# A nanobody against a bacterial DUF2200 family protein

The surface this nanobody covers on its target, a bacterial DUF2200 family protein, combines helices near the N-terminus with a later loop and helix, mixing hydrophobic and charged side chains. All structures and binding outcomes here come from computation, and none from experiment.

Target sequence: MAGHRIFGTPFASIYPHYVAKAERKGQRREDVDLVVCWLTGYDAAGLERALTTEVDLETFFAEAPAVTPYATQITGLICGVRVEEVEDPLMQQIRWMDKLVDEVARGKKLGSVLRGDDVDAARVRAGLPAGTPSVGSRA

Starting nanobody: QWQLVESGGGLVQAGGSLRLSCTASGFTFSNADFGWYRQTAGNEREWVAFILYSDIASYADSVKGRFTISRDNAKNTVYLQMNSLKPEDTAVYYCAAYDFYGTRESWGQGTPVTVSS

Backbone model:
């Protein structure tokens, strides 16, 4: 039974909704990618592999190269509850991701979203140069 | 005390439709995540569909395009609309809830679905 809990949701099923939420509010897909990569240590190629292989959330976070050293500073409310009060480690990582994407969508300054980390350095680490739209990927 | 009550199961012919409901009480519905699972005798429960507190839904490959999960926060109810049913969809269907904090997990008692050929 343990393998069929909420953690079996594919990351690829979540990601398009994150992008849609941010873009509906006028924010860029690249900033969604930035906060996900910053949180998990994936770079753009690793994120793309997670999307194409449809790994579940449990695997996505278990295989994350490096949880950000700023993780304990990801605090605050989402849906009326404080993210820092989540005790299950996997659920907390999921709620950290939810919180960061929500902050991007609301237009919070990226330096604040990354809890004071260097935004430009984070883009370089993730392989996400500013203004790098996907070329020719129309289906 | 968290309680989940499934309903809507029954006997249906292949190609038919059923809508399952899962009514929740005893907790804050709007910040919980929910899933539907199914189980046949002698086998492990199989994940079918999941819906987050934010209305983001996902599905097992075997049901994509045929099943739809939804939630109605005003009625504290999660639904599974099952269309184009096949005999292999025959199972007991369970609703599961997981709180925002990751400290509680609750399951209903299940509702049987039989799809005849």
């Amino acid at each position: 039974m343990a393998g069929h809990r909420i953690f079996g949701t594919p990351f690829a099923s979540i990601y398009p909704h994150y992008v849609a939420k941010a873009e509906r509010k006028g924010q860029r897909r690249e900033d969604v990618d930035l906060v996900v990569c910053w949180l998990t240590g994936y770079d753009a190629a690793g994120l793309e592999r997670a999307l194409t292989t449809e790994v579940d959330l449990e695997t996505f976070f278990a295989e994350a190269p490096a949880v950000t050293p700023y993780a304990t500073q990801i605090t605050g409310l989402i849906c009326g509850v404080r993210v820092e009060e989540v005790e299950d480690p996997l659920m907390q990582q999921i709620r950290w991701m939810d919180k960061l994407v929500d902050e991007v969508a609301r237009g919070k300054k990226l330096g604040s979203v990354l809890r004071g980390d260097d935004v430009d350095a984070a883009r370089v680490r993730a392989g996400l140069p500013a203004g790098t739209p996907s070329v020719g990927s129309r289906a | 005390q968290w309680q989940l009550v499934e309903s809507g199961g029954g006997l249906v012919q292949a190609g038919g439709s059923l809508r399952l409901s899962c009514t929740a009480s005893g907790f804050t519905f709007s910040n919980a995540d929910f899933g539907w699972y199914r189980q046949t005798a002698g086998n492990e429960r199989e994940w079918v569909a999941f819906i987050l507190y934010s209305d983001i839904a996902s599905y097992a490959d075997s049901v994509k395009g045929r099943f739809t999960i939804s939630r109605d926060n005003a009625k504290n109810t999660v639904y599974l609309q099952m269309n184009s049913l096949k005999p292999e969809d025959t199972a007991v269907y369970y609703c599961a809830a997981y709180d925002f904090y990751g400290t509680r997990e609750s399951w209903g008692q299940g509702t049987p679905v039989t799809v005849s050929s």

Residues are numbered sequentially along each chain, without an antibody numbering scheme. At the start, the binder's CDR1 meets target Cys79 and Arg95, its CDR2 spans from Ile6, Ile14 and His17 to Asp98, and its CDR3 lies along the target loop from Ile78 to Val86. Each variant is made from the best design so far and compared with it.

## The CDR3 tip and its neighbours around target Arg95

How does Y101S change binding to the target? It is predicted to boost binding. Binder Tyr101 rests against target Val81, Glu85 and Val86, whereas serine only brushes Glu85 to Asp88 and Met91. A small polar residue may suit this acidic stretch, though the contacts alone do not explain the gain. Y101S is carried forward.

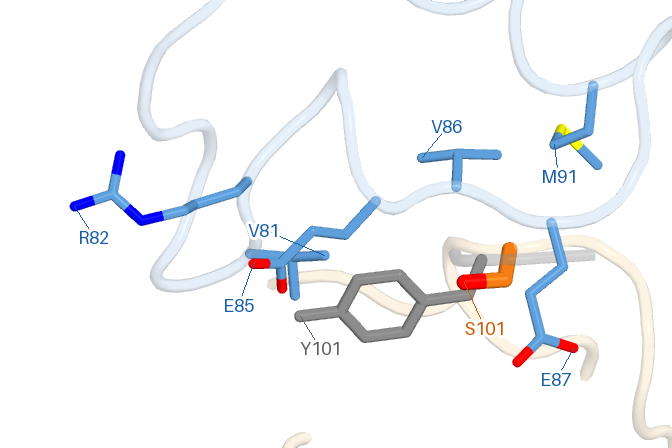
Y101S near target Val81, Glu85 and Val86, with the old side chain gray, the new one orange and target residues blue. Throughout, dashed lines are the polar contacts of just the one model drawn; the description keeps to bonds found in a majority of the models.

Is S30T with Y53I favourable or unfavourable for binding? Strongly unfavourable in the prediction, which finds no reliable placement for the binder. Its Ser30 only grazes target Cys79, but Tyr53 lies against Ile78, Cys79 and Arg95 and hydrogen-bonds to Asp98. Isoleucine cannot make that bond, a plausible cost, although the two changes are not separated here.

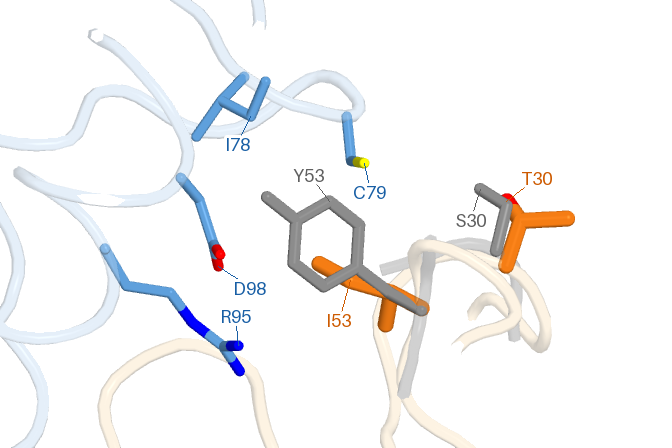
S30T and Y53I with target Ile78, Cys79, Arg95 and Asp98.

What happens to affinity when N31Q and F100L are introduced? Predicted affinity falls sharply, and the bound arrangement becomes uncertain. Binder Asn31 hydrogen-bonds to the backbone of target Cys79, while Phe100 nestles among target Ile78, Val81, Val86 and Arg95. A longer amide or a smaller hydrophobic group could each spoil the fit.

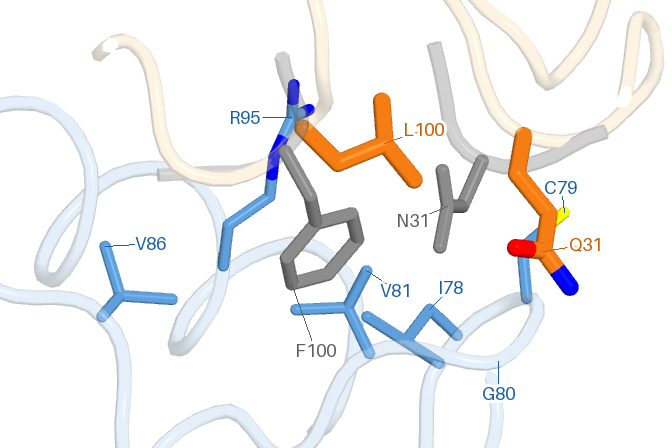
N31Q and F100L with target Ile78, Cys79, Val81, Val86 and Arg95.

Does F100Y render the binder less effective? Yes, it is expected to bind less well. Tyrosine keeps the backbone hydrogen bond to target Arg95 and adds a bond to Asp98, but leaves Val81 and Val86. Binder Tyr53 also loses its packing against Ile78 and Arg95, as does binder Ile56 against target Tyr18. Satisfying the hydroxyl may pull the ring out of its hydrophobic seat.

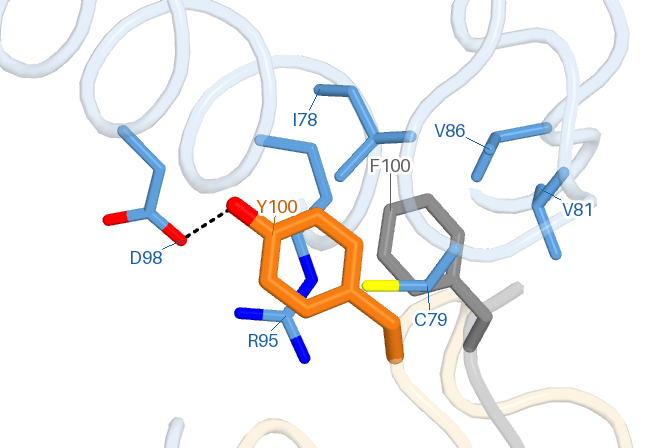
F100Y among target Ile78, Val81, Val86, Arg95 and Asp98.

Which word describes the predicted binding consequence of D33F? Decline, and a steep one. Binder Asp33 forms a salt bridge with target Arg95, and with phenylalanine there, no convincing complex emerges. The change probably deprives the arginine of its counter-charge while adding unwelcome bulk.

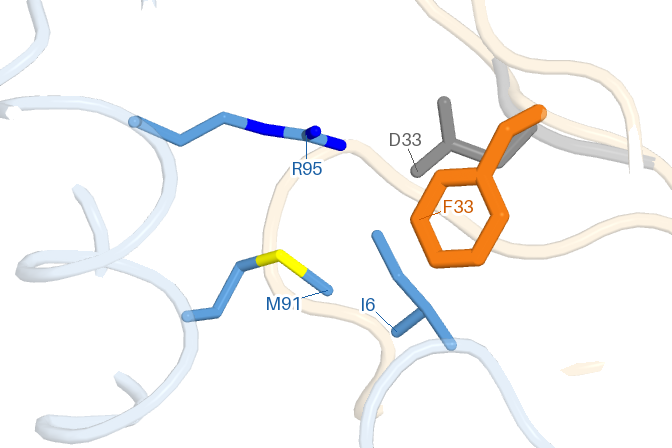
D33F laid onto the earlier design's pose, with target Ile6, Met91 and Arg95.

## The CDR3 flanks, CDR2 and the target's N-terminal region

Do T103R and E105W strengthen the binder's hold? No, modelled binding gets much weaker, with no dependable docking. Beforehand, binder Thr103 only skims target Glu87, and Glu105 has no lasting partner. Such sparse contacts do not explain the loss, though added bulk or the shift in charge might disturb CDR3.

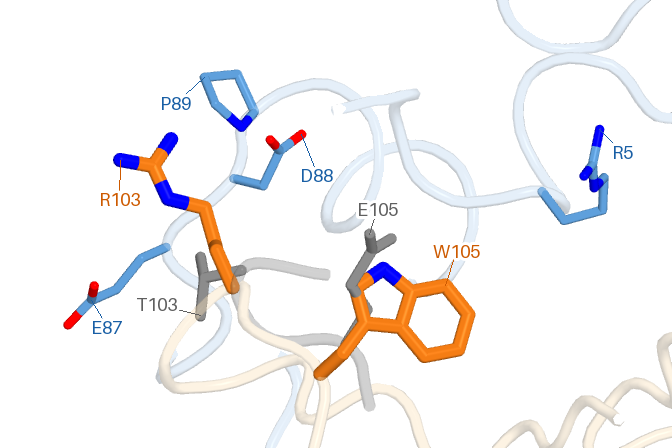
T103R and E105W with target Arg5, Glu87, Asp88 and Pro89.

What does Y98F do to binding? It erodes predicted binding. Binder Tyr98 makes only light contact with target His4 and Arg5, and phenylalanine, lacking the hydroxyl, sits more closely against both. The contacts do not account for the decline, a reminder that closer packing need not mean a better design.

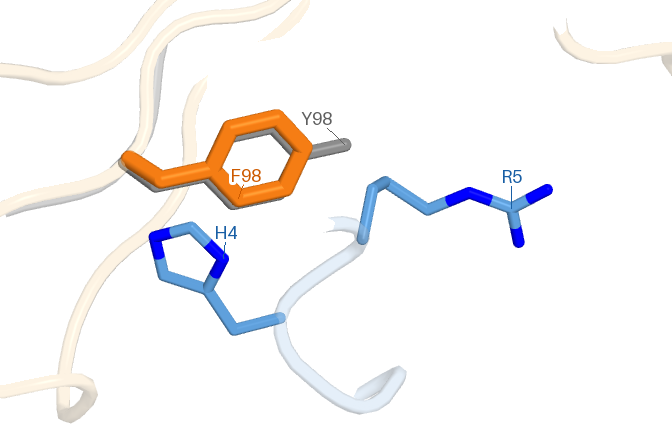
Y98F beside target His4 and Arg5.

Is Y98W favourable or unfavourable? Favourable for computed binding. In place of tyrosine's glancing contacts, tryptophan lies against target Gly3 and His4. Binder Tyr37 also gains a hydrogen bond to the Gly3 backbone, and binder Phe50 reaches target Thr9. The broad indole may settle this end of the target in a way the smaller rings cannot. Y98W joins Y101S in the best design so far.

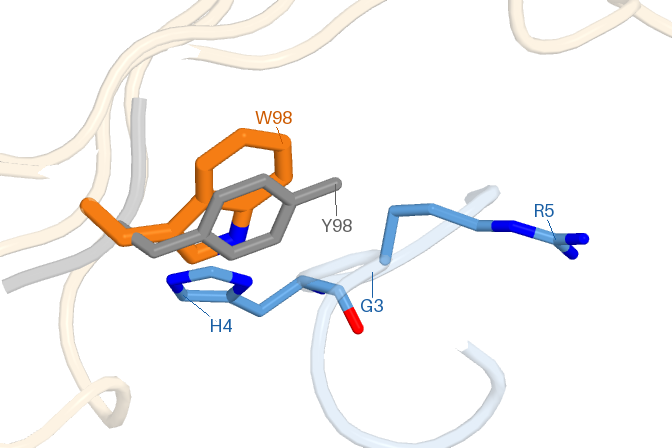
Y98W beside target Gly3, His4 and Arg5.

How does affinity respond to S54N with A57T? Predicted affinity rises. Binder Ser54 has no regular partner, while asparagine just reaches target Asp98. At binder position 57, a faint contact with target His17 becomes a backbone hydrogen bond. Threonine may position the main chain for that bond, but neither change can take sole credit. Both are kept.

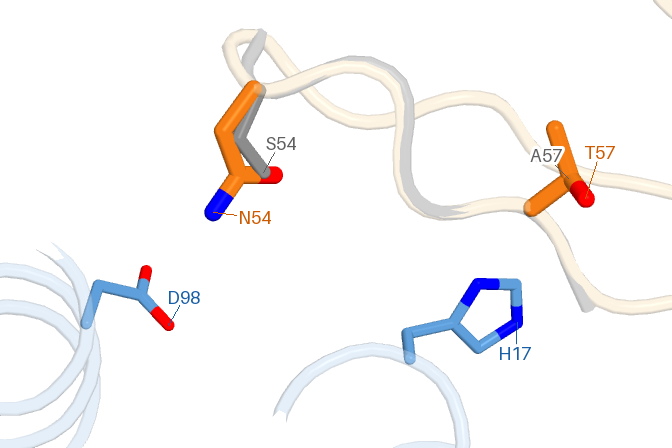
S54N and A57T with target His17 and Asp98.

Does the reversal W98Y make this binder less effective? Yes, far less effective in the prediction. Tyrosine still lies against target His4 but gives up Gly3, and binder Phe50 loses its packing with target Thr9. This mirrors the earlier gain and supports the idea that the larger ring helps seat the surrounding interface. Trp98 stays.

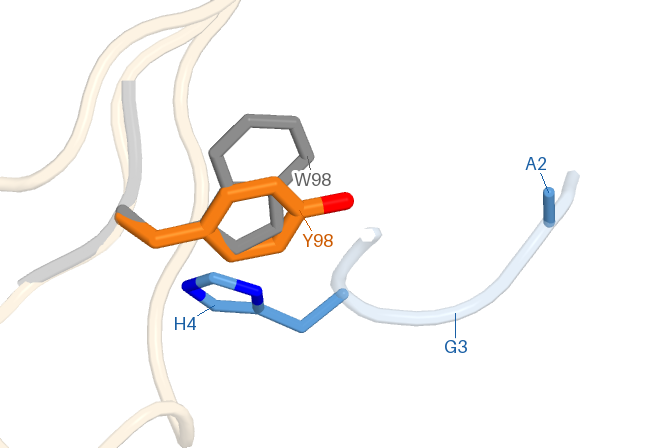
W98Y beside target Ala2, Gly3 and His4.

## CDR1 and the contacts across the binding face

What, follows from N31M with W98N? Decline: expected binding drops heavily, and the binder's position is left unresolved. Methionine lacks the amide of binder Asn31, which bonds to the target Cys79 backbone, and asparagine cannot cover target Gly3 and His4 as tryptophan does. Either loss, or both, could be responsible.

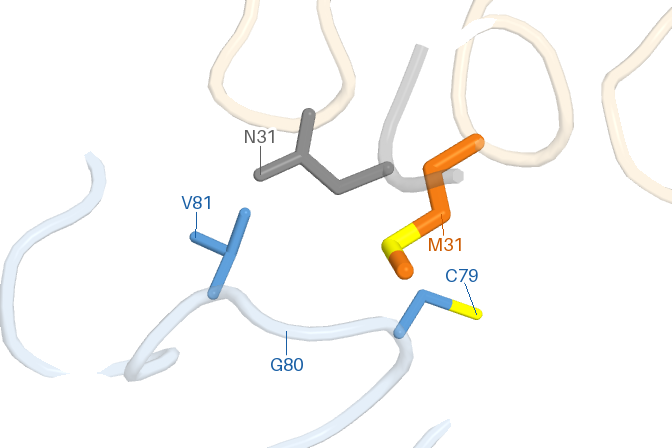
N31M beside target Cys79, Gly80 and Val81.

Does F34M tighten the binder's grip? No, predicted binding stays roughly where it was. Neither residue at binder position 34 keeps contact with the target. This side chain usually points into a nanobody's core, where methionine may be an adequate hydrophobic substitute. The change is not carried forward.

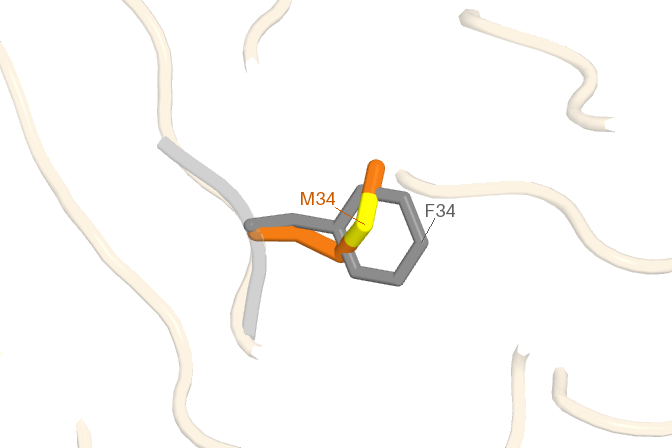
F34M, with no target residue close enough to be drawn.

How do F100K and E105Y alter binding? They severely erode it in the model, which yields no trustworthy complex. Binder Glu105 only brushes target Gly3, whereas Phe100 fills the patch formed by Ile78, Val81, Val86 and Arg95. Lysine would bring a positive charge among hydrophobic groups and beside an arginine, a likely mismatch, although E105Y may contribute.

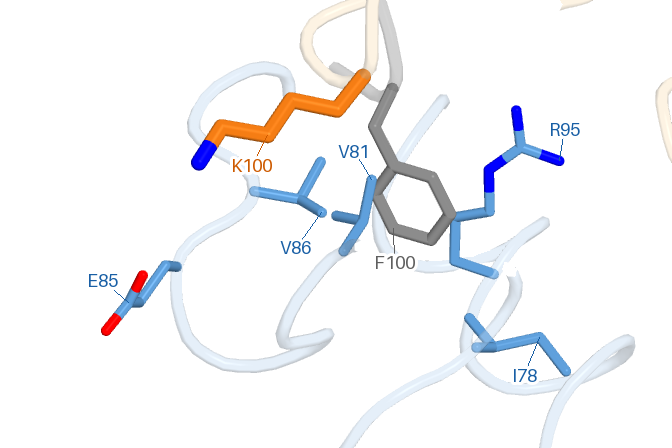
F100K among target Ile78, Val81, Glu85, Val86 and Arg95.

Are I56T and S101I together favourable or unfavourable? Predicted to be very unfavourable, with no clear binding orientation. Binder Ile56 leans on target Ile14, His17 and Tyr18, and Ser101 skirts Val86, Glu87, Asp88 and Met91. The pair trims hydrophobic surface from a packed site and adds it beside acidic residues, so either change could hurt.

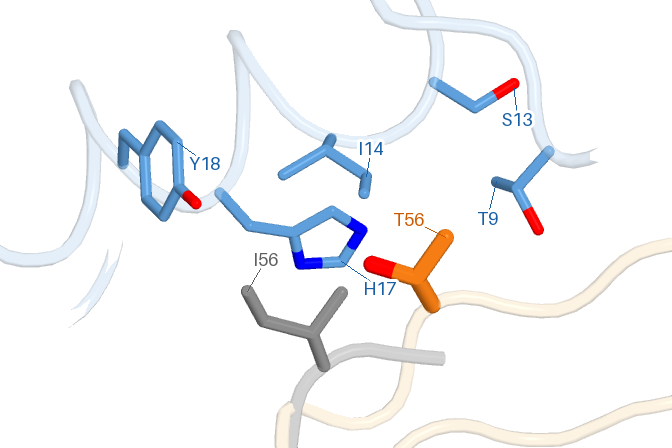
I56T with target Thr9, Ser13, Ile14, His17 and Tyr18.

What happens to affinity with N31R? Computed affinity falls. Like asparagine, arginine hydrogen-bonds to the backbone of target Cys79, and it extends the packing to Gly80 and Val81. The contacts therefore leave the result unexplained, though confining a long, charged side chain may carry a cost.

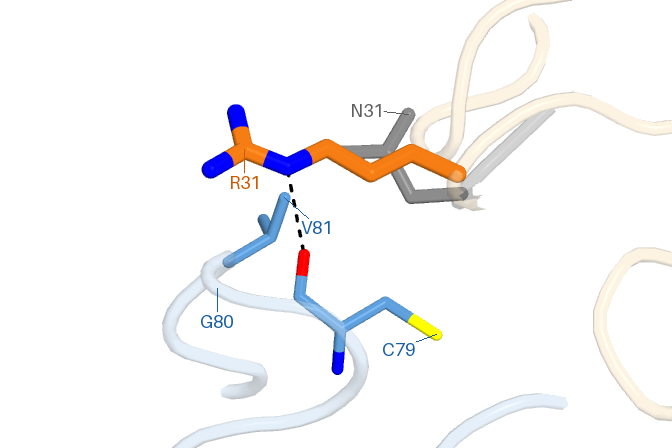
N31R beside target Cys79, Gly80 and Val81.

Do D99Y and S101A leave the binder less effective? Yes, much less by prediction, and its placement becomes doubtful. Binder Asp99 has only slight contact with target Arg95, as Ser101 does with the stretch around Glu87. Losing a negative charge near the arginine, or reshaping CDR3, might matter, but these light contacts cannot settle the cause.

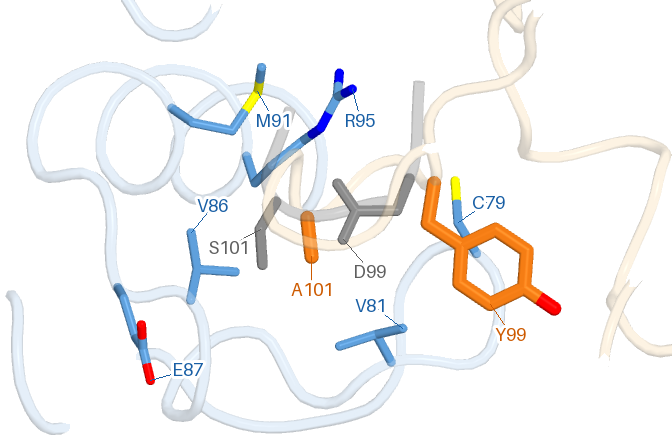
D99Y and S101A with target Val86, Glu87, Met91 and Arg95.

Which word sums up T57A with W98Y? Decline, by a wide margin in predicted binding. Binder position 57 loses its backbone bond to target His17, and position 98 trades packing against Gly3 and His4 for a passing touch on Arg5. Binder Asp33 also loses its hydrogen bond and packing with His4, and Phe50 parts from target Thr9. Since W98Y alone is already very costly, the share due to T57A is unclear.

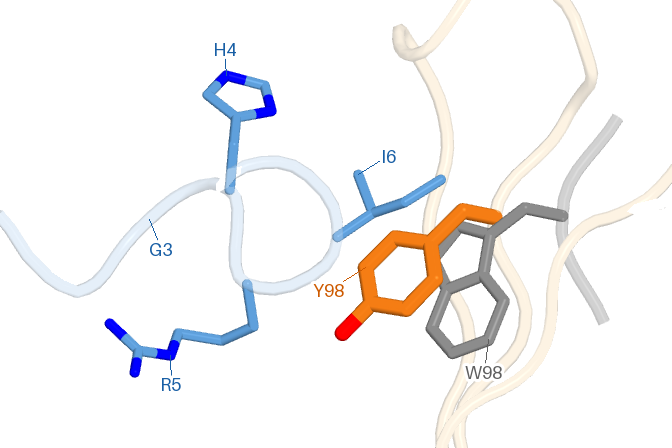
W98Y with target Gly3, His4, Arg5 and Ile6.

Does Y53Q strengthen how the binder holds the target? No, binding is expected to get far weaker. Binder Tyr53 fits against target Ile78, Cys79, Arg95 and Asp98 and hydrogen-bonds to the aspartate. Glutamine merely grazes the last three and makes no such bond. A flexible polar group apparently cannot replace a rigid ring that both packs and positions a hydroxyl.

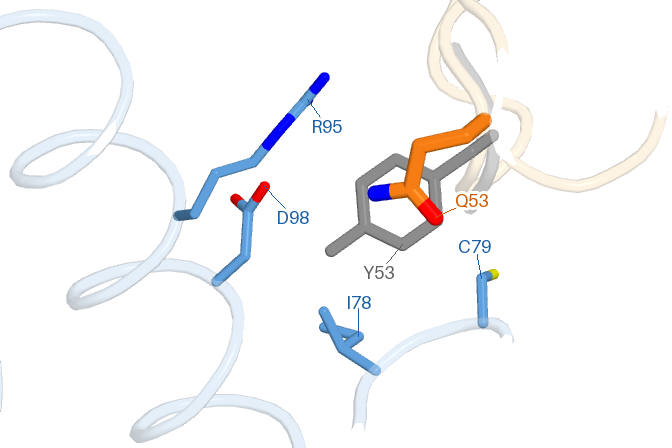
Y53Q with target Ile78, Cys79, Arg95 and Asp98.

## The interface as a whole

The best design overall carries S54N, A57T, Y98W and Y101S. It is predicted to bind far better than the starting nanobody, and its interface is modelled with confidence.

Final nanobody: QWQLVESGGGLVQAGGSLRLSCTASGFTFSNADFGWYRQTAGNEREWVAFILYNDITSYADSVKGRFTISRDNAKNTVYLQMNSLKPEDTAVYYCAAWDFSGTRESWGQGTPVTVSS

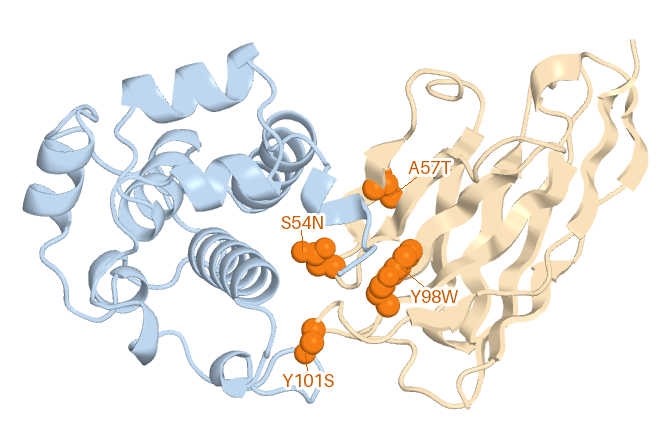
The whole final complex, with the target pale blue, the binder pale orange and the side chains changed by S54N, A57T, Y98W and Y101S as orange spheres.

The predictions favour an interface carried by specific aromatic residues on the binder: phenylalanine at 100 for the hydrophobic patch of target Ile78, Val81 and Val86, tyrosine at 53 to pack beside Arg95 and bond to Asp98, and tryptophan at 98 to cover Gly3 and His4. These rings are not interchangeable, since even tyrosine does worse at binder positions 98 and 100.

Around them, the predictions favour binder Asp33 opposite target Arg95, the compact amide of Asn31 at the Cys79 backbone, and a small serine over tyrosine at 101. Hydrophobic Ile56 against the target's Ile14 helix, along with binder Asn54 and Thr57, also belongs to the preferred design, though the evidence for these comes from paired changes.

The computed results argue against adding polarity at binder position 100, removing the ring at 53, shrinking the one at 98, swapping the acid at 33 for a bulky hydrophobe, or lengthening the side chain at 31. Large residues at 99, 103 and 105 also deserve caution, as every pair that includes one is predicted to bind much worse.